# Fitting antibody loops to a charged helical site on a Psychrobacillus sporulation protein

The chemical problem here is a surface that mixes opposite charges with exposed hydrophobic groups. On this Psychrobacillus sporulation protein, helical lysines and glutamates sit among tryptophan, isoleucine and leucine side chains, beside a loop bearing arginines. An antibody Fv has to cover the greasy parts while compensating any charge it pulls out of water.

Target: MRKIVYILLLSLLLTACSSPKDQVYSDRDTSKLEQVLKVQDKIAGYQSVIDNNDVVVAIDIPRFKRFQKVKIEDEVKKAIEKEFPDKEVIVTGDIKIKWEIEKIVEKKKKNDELKKSINDIKSLSKEET

Starting Fv: VH: QVQLQESGPGLVKPSETLSLTCTVSGFSKKIAYWHWVRQAPGKGLEWLGVIWVGQPYSYNTPFTSRLTISVDTSKNQFSLKLSSVTAADTAVYYCARDTLRDEEHWGQGTLVTVSS VL: EIVLTQSPDFQSVTPKEKVTITCRASQSVDYYLHWYQQKPDQSPKLLIKHVDELESGIPSRFSGSGSGTDFTLTINSLEAEDAATYYCQQFYSRLFTFGQGTKLEIK

All structures here are predicted, and every binding outcome is computed from them rather than measured. Numbering is sequential along each chain, not an antibody scheme. Binder residues are marked heavy-chain or light-chain, and unmarked residues belong to the target. Each variant is built on, and compared with, the best design so far, called the template.

## The helical face and its edges

Variant 1 combines heavy-chain p.Gly54Thr with light-chain p.Tyr31Asp and p.Arg94Pro. The CDR-H2 glycine has no stable contact, the CDR-L1 tyrosine rests against Arg63 and Arg66, and the CDR-L3 arginine touches Trp99 and pairs with Glu106. Predicted binding rises, and this becomes the template.

The pose shifts. Heavy-chain Thr54 hydrogen-bonds to Glu100 and, through its backbone, to Lys109, while nestling against Ile104, Ser117 and Ile121. The proline keeps the Trp99 contact, and the aspartate only grazes Arg66. Threonine's hydroxyl and methyl plausibly suit that partly polar niche, but its contribution is not isolated.

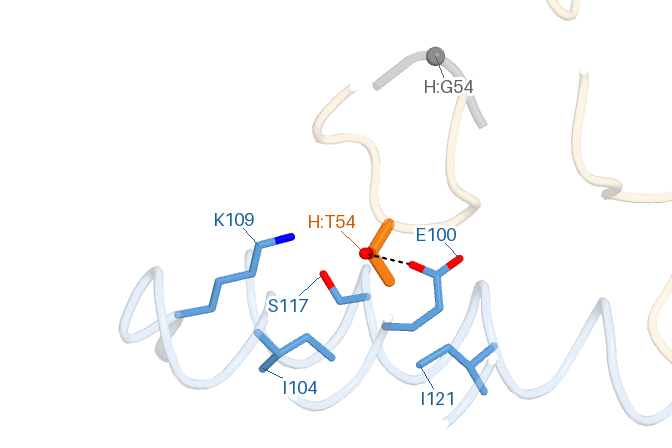
Heavy-chain p.Gly54Thr near target Glu100, Ile104, Lys109, Ser117 and Ile121 (blue), with the old residue gray, the new one orange and the old binder laid onto the new pose. Each close-up shows one of several predicted models, with close polar atoms joined by dashes; the text goes by what most predictions agree on, which may be fewer bonds.

Variant 2 carries heavy-chain p.Ile31Thr and p.Asp102Arg with light-chain p.Asp52Asn. The CDR-H1 isoleucine touches Ser123, the CDR-H3 aspartate pairs with Lys96, and the CDR-L2 aspartate grazes Arg66. When introduced together, these replacements impair predicted binding, so the template stays.

The complex cannot be placed reliably, leaving no new contacts to interpret. Putting a positive charge where Lys96 had an acidic partner is a reasonable suspect.

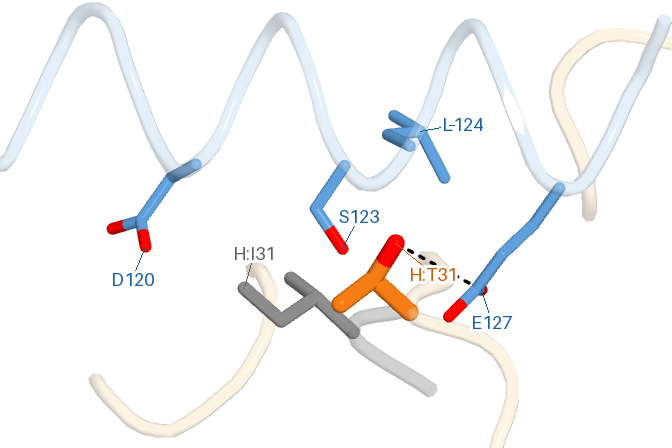
Heavy-chain p.Ile31Thr with target Asp120, Ser123, Leu124 and Glu127.

Variant 3 makes heavy-chain p.Lys29Arg, p.Pro56Leu and p.Arg101Lys, one in each CDR. The original lysine skims Glu127, the proline has no consistent partner, and the original arginine skims Glu128. With these applied, binding is expected to stay about the same, and they are not kept.

Heavy-chain Arg29 forms a salt bridge with Glu127, the leucine lies against Lys103, Lys107 and Lys109, and heavy-chain Lys101 meets Glu128. These added contacts bring no evident benefit, perhaps because water already serves such charged groups well.

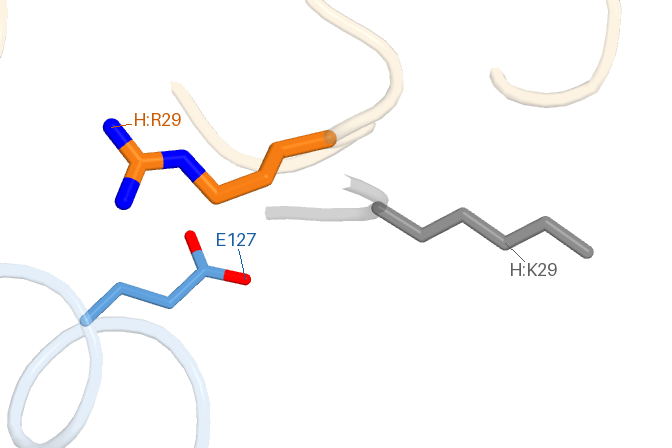
Heavy-chain p.Lys29Arg beside target Glu127.

Variant 4 joins heavy-chain p.Ile31Lys, p.Pro56Ser and p.Arg101Lys to light-chain p.Tyr92Leu. The isoleucine touches Ser123, the proline is unengaged, the arginine skims Glu128, and the CDR-L3 tyrosine brushes Ile95 and Trp99. If these replacements are made, the Fv is predicted to bind better, so all four enter the template.

Heavy-chain Lys31 keeps Ser123 and adds contact with Glu127, including a backbone hydrogen bond. The serine meets Lys103, heavy-chain Lys101 meets Glu128, and the leucine's backbone bonds to Trp99. Lysine may suit the acidic end of this helix better than isoleucine, though the credit belongs to the set.

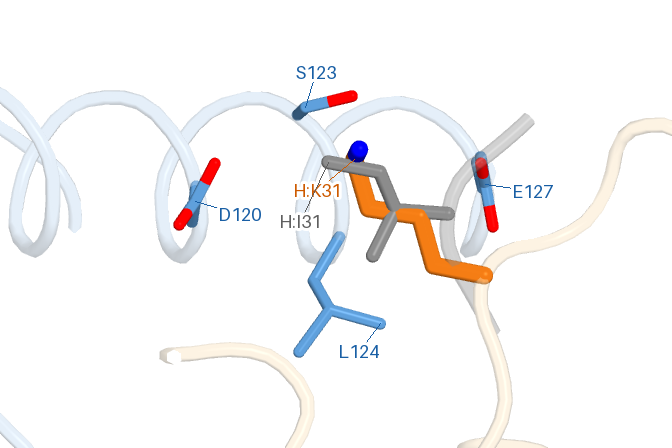
Heavy-chain p.Ile31Lys with target Asp120, Ser123, Leu124 and Glu127.

## The arginine loop and the neighboring helices

Variant 5 has heavy-chain p.Trp52Leu and p.Gln55Gly with light-chain p.Asp31Tyr and p.Val51Ala. In CDR-H2, the tryptophan touches Trp99 and Glu100, and the glutamine grazes Lys116. The aspartate touches Arg63 and pairs with Arg66, while the valine has no stable contact. Per the model, recognition is probably unchanged, and the template stands.

The leucine contacts Glu100 and Leu124, and the tyrosine lies against both arginines and bonds to the Ile61 backbone. The glycine and alanine are unengaged. Heavy-chain Lys31 loses its Glu127 bond, so gains and losses may cancel.

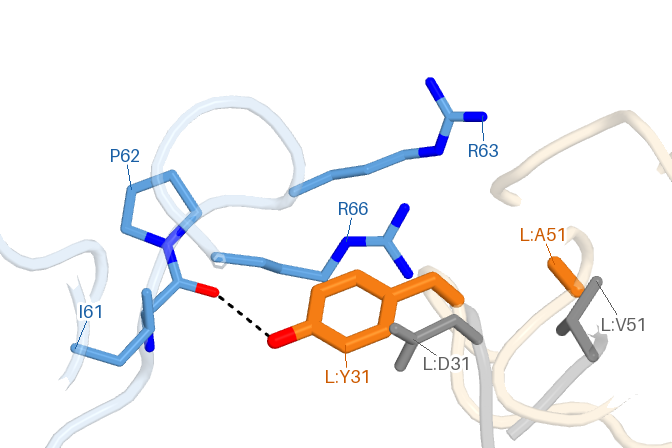
Light-chain p.Asp31Tyr and p.Val51Ala with target Ile61, Pro62, Arg63 and Arg66.

Variant 6 combines heavy-chain p.Asp98Arg with light-chain p.Asp31Gly, p.Val51Asp and p.Ser93His. The CDR-H3 aspartate pairs with Lys96 and the CDR-L1 aspartate with Arg66; the valine is unengaged, and the serine brushes Trp99. Predicted binding drops sharply, and nothing is kept.

The new arginine and histidine find no stable partners, the glycine grazes Arg63, and light-chain Asp51 pairs with Arg63. Heavy-chain Thr99 loses its bond to Lys96, and light-chain Phe91 leaves Ile95. Charge reversal beside Lys96 is again a likely cause, and again not isolated.

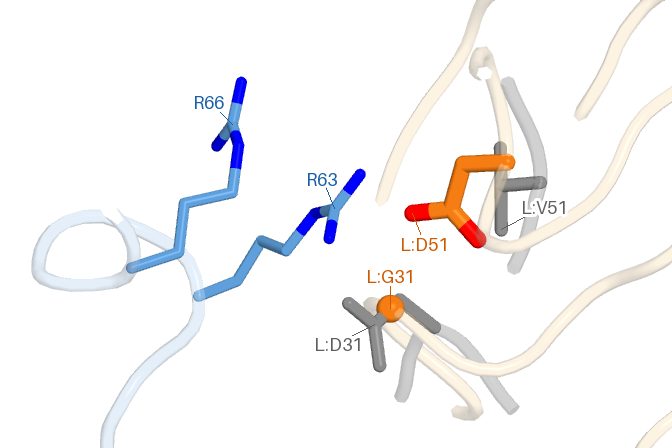
Light-chain p.Asp31Gly and p.Val51Asp with target Arg63 and Arg66.

Variant 7 is heavy-chain p.Lys101Arg alone, at a CDR-H3 lysine touching Glu128. When introduced, it has no appreciable effect on modelled binding, so lysine stays. The arginine forms a salt bridge with Asp94 instead, suggesting that either base fits this acidic neighborhood.

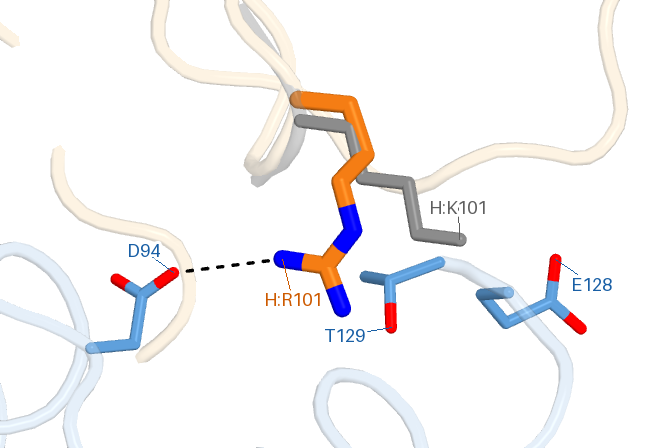
Heavy-chain p.Lys101Arg with target Asp94, Glu128 and Thr129.

Variant 8 is light-chain p.Asp52Trp, replacing an aspartate that now pairs with Arg63. With it applied, predicted binding is maintained, and the template is unchanged. The tryptophan makes no lasting contact, so that salt bridge appears dispensable here.

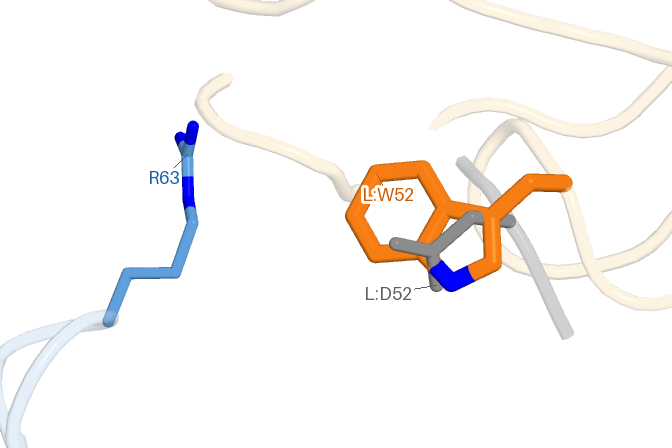
Light-chain p.Asp52Trp with target Arg63.

Variant 9 is light-chain p.Asp31Gly alone, removing a side chain that touches Arg63 and pairs with Arg66. If this replacement is made, the Fv is expected to bind better, and glycine joins the template.

The glycine itself only skims Arg63, but light-chain Asp30 and His50 gain hydrogen bonds to that arginine, and light-chain Val51 settles against it. Extra room or backbone freedom may let these neighbors engage. The result also suggests that glycine alone does not explain the drop in variant 6.

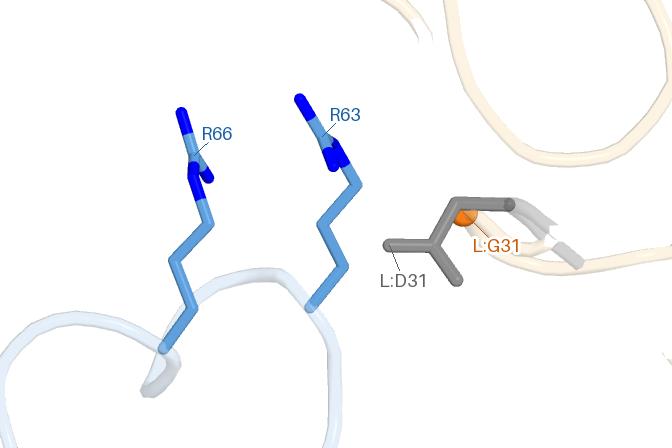
Light-chain p.Asp31Gly with target Arg63 and Arg66.

## Around target Trp99 and Glu100

Variant 10 makes light-chain p.Tyr32Thr, p.Ser93Arg and p.Phe96Trp. The tyrosine covers Ile95, the serine brushes Trp99, and the phenylalanine rests against Trp99. Per the model, the set probably impairs recognition, and it is dropped.

The threonine still reaches Ile95 and the arginine grazes Trp99, but the new tryptophan has no stable contact. Heavy-chain Thr54 also loses its backbone bond to Glu100. Poorer aromatic packing against Trp99 is one plausible cost.

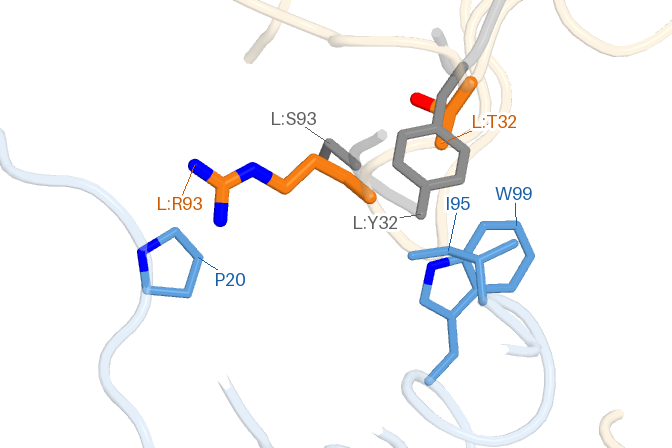
Light-chain p.Tyr32Thr and p.Ser93Arg with target Pro20, Ile95 and Trp99.

Variant 11 is heavy-chain p.Trp52Phe, where the tryptophan currently touches Trp99 and Lys103. Computed binding rises, and this becomes the template.

Phenylalanine keeps both contacts and adds Glu100. Lys103 gains a hydrogen bond with the heavy-chain Tyr57 backbone and loses one with heavy-chain Ser58. The smaller ring probably lets CDR-H2 sit more comfortably against the helix.

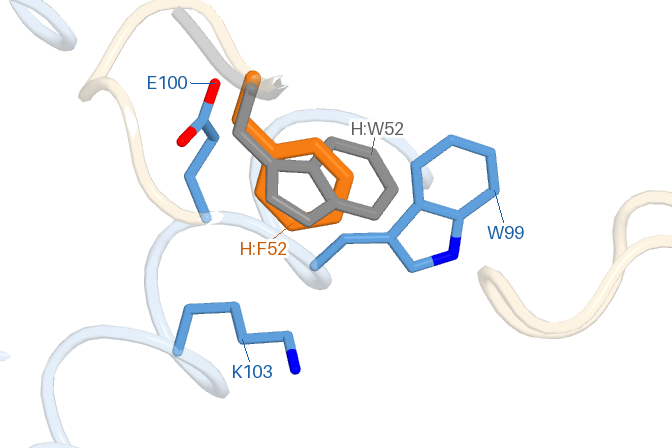
Heavy-chain p.Trp52Phe with target Trp99, Glu100 and Lys103.

Variant 12 combines heavy-chain p.Tyr33Asn and p.Thr54Ile with light-chain p.Asp52Leu and p.Ser93Val. The tyrosine and threonine both hydrogen-bond to Glu100, and the CDR-H1 ring also contacts Lys96 and Leu124. The aspartate pairs with Arg63, and the serine brushes Trp99. When introduced, these replacements severely impair predicted binding, and the template stays.

The asparagine makes only glancing contacts. The isoleucine keeps the backbone bond to Glu100 but has no hydroxyl to offer, while the leucine skims the arginine loop and the valine is unengaged. Covering Glu100 while removing its hydroxyl partners is probably costly, as is losing the ring.

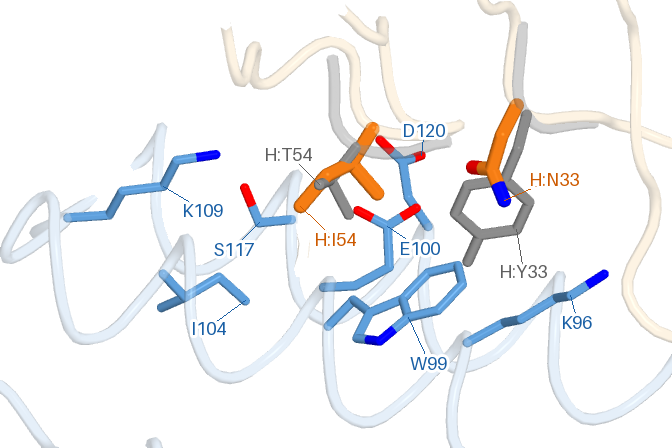
Heavy-chain p.Thr54Ile and p.Tyr33Asn with target residues including Lys96, Trp99, Glu100, Ile104 and Asp120.

Variant 13 carries heavy-chain p.Tyr33Phe and p.Thr99Val with light-chain p.Tyr32Trp. The heavy-chain tyrosine bonds to Glu100, the threonine's backbone bonds to Lys96, and the light-chain tyrosine covers Ile95. With these applied, modelled binding is reduced, so none is kept.

The new residues preserve their predecessors' contacts except the hydrogen bond to Glu100. That points to the missing hydroxyl, although light-chain Asp30 also lets go of Arg63.

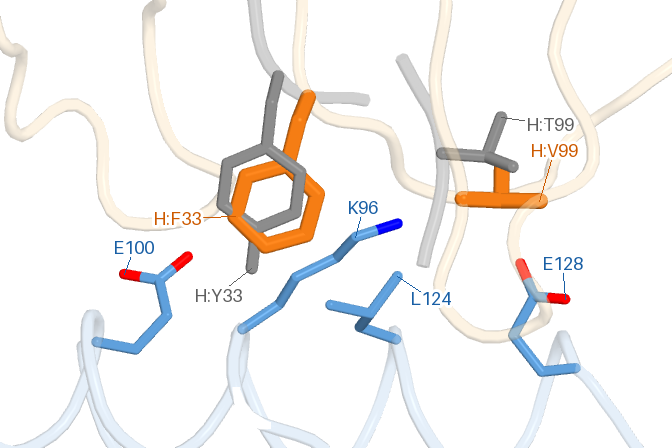
Heavy-chain p.Tyr33Phe and p.Thr99Val with target Lys96, Glu100, Leu124 and Glu128.

## CDR-H1 and CDR-H2 along the helices

Variant 14 makes heavy-chain p.Lys30Leu, p.Val53Ala, p.Tyr57Glu and p.Ser58Lys. The original lysine grazes Glu127 and Glu128, and the valine touches Leu124 and bonds to Glu100 through its backbone. The tyrosine's backbone bonds to Lys103, which the serine skims. If these replacements are made, the Fv is predicted to bind worse, so the template stands.

The alanine and glutamate retain the backbone bonds, but the leucine is unengaged, and heavy-chain Lys58 brings a positive charge close to Lys103. Repulsion may contribute, along with contacts lost elsewhere to Ile121 and Asp94.

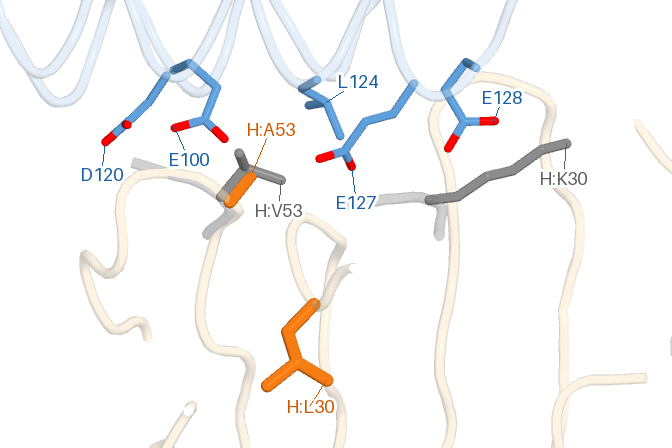
Heavy-chain p.Val53Ala and p.Lys30Leu with target Glu100, Asp120, Leu124, Glu127 and Glu128.

Variant 15 is heavy-chain p.Phe52Leu, replacing the ring against Trp99, Glu100 and Lys103. Per the model, it probably leaves recognition intact, and phenylalanine stays.

Leucine reaches the same residues, so moderate hydrophobic bulk seems to matter more than aromaticity. It brings no gain over tryptophan in variant 5, but the different template or accompanying replacements may mask a benefit there.

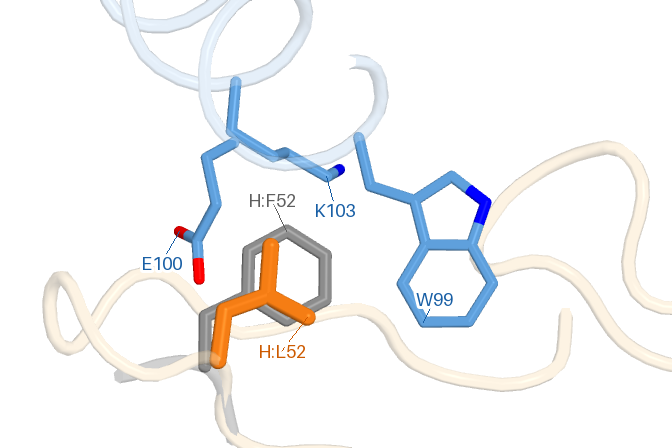
Heavy-chain p.Phe52Leu with target Trp99, Glu100 and Lys103, the old binder laid onto the new pose.

Variant 16 is heavy-chain p.Lys31Ser. The lysine touches Ser123 and Leu124 and bonds to Glu127 through its backbone. Predicted binding holds steady, and lysine is retained. Serine keeps the backbone bond and adds a side-chain hydrogen bond to Glu127, which may offset the lost packing.

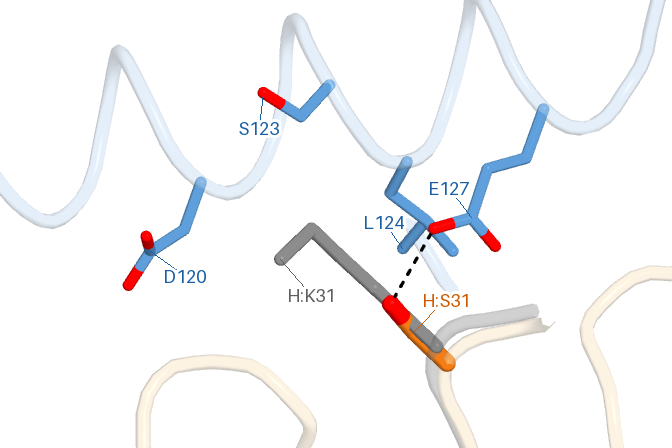
Heavy-chain p.Lys31Ser with target Asp120, Ser123, Leu124 and Glu127.

## The whole interface

The best design is variant 11, which has a confidently modelled interface and is predicted to bind far better than the starting Fv. It carries heavy-chain p.Ile31Lys, p.Trp52Phe, p.Gly54Thr, p.Pro56Ser and p.Arg101Lys, plus light-chain p.Tyr31Gly, p.Tyr92Leu and p.Arg94Pro.

Final Fv: VH: QVQLQESGPGLVKPSETLSLTCTVSGFSKKKAYWHWVRQAPGKGLEWLGVIFVTQSYSYNTPFTSRLTISVDTSKNQFSLKLSSVTAADTAVYYCARDTLKDEEHWGQGTLVTVSS VL: EIVLTQSPDFQSVTPKEKVTITCRASQSVDGYLHWYQQKPDQSPKLLIKHVDELESGIPSRFSGSGSGTDFTLTINSLEAEDAATYYCQQFLSPLFTFGQGTKLEIK

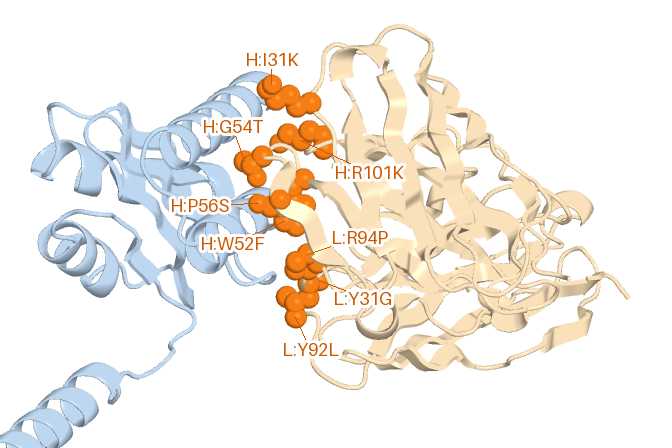
The final complex, with the target pale blue, the binder pale orange and side chains that differ from the start shown as orange spheres.

The predictions favor a binder that satisfies Lys96 and Glu100 and covers the hydrophobic groups around them. That means acids at heavy-chain 98 and 102 for Lys96, and the hydroxyls of heavy-chain Tyr33 and Thr54 for Glu100. Light-chain Tyr32, Phe91 and Phe96 supply aromatic cover for Ile95 and Trp99, while heavy-chain Leu100 lies against Ile97 and Leu124. These preferences are inferred from contacts and grouped replacements.

Single replacements give firmer guidance. The predictions favor phenylalanine or leucine at heavy-chain 52, and glycine over aspartate at light-chain 31. They accept lysine or serine at heavy-chain 31, and lysine or arginine at heavy-chain 101.

They argue against placing positive charges beside Lys96 or Lys103, stripping Glu100 of its hydroxyl partners, or loosening the packing around Trp99. They also give little reason to chase salt bridges at the edges of the site, where the fit of a whole loop can matter more than one charge pair.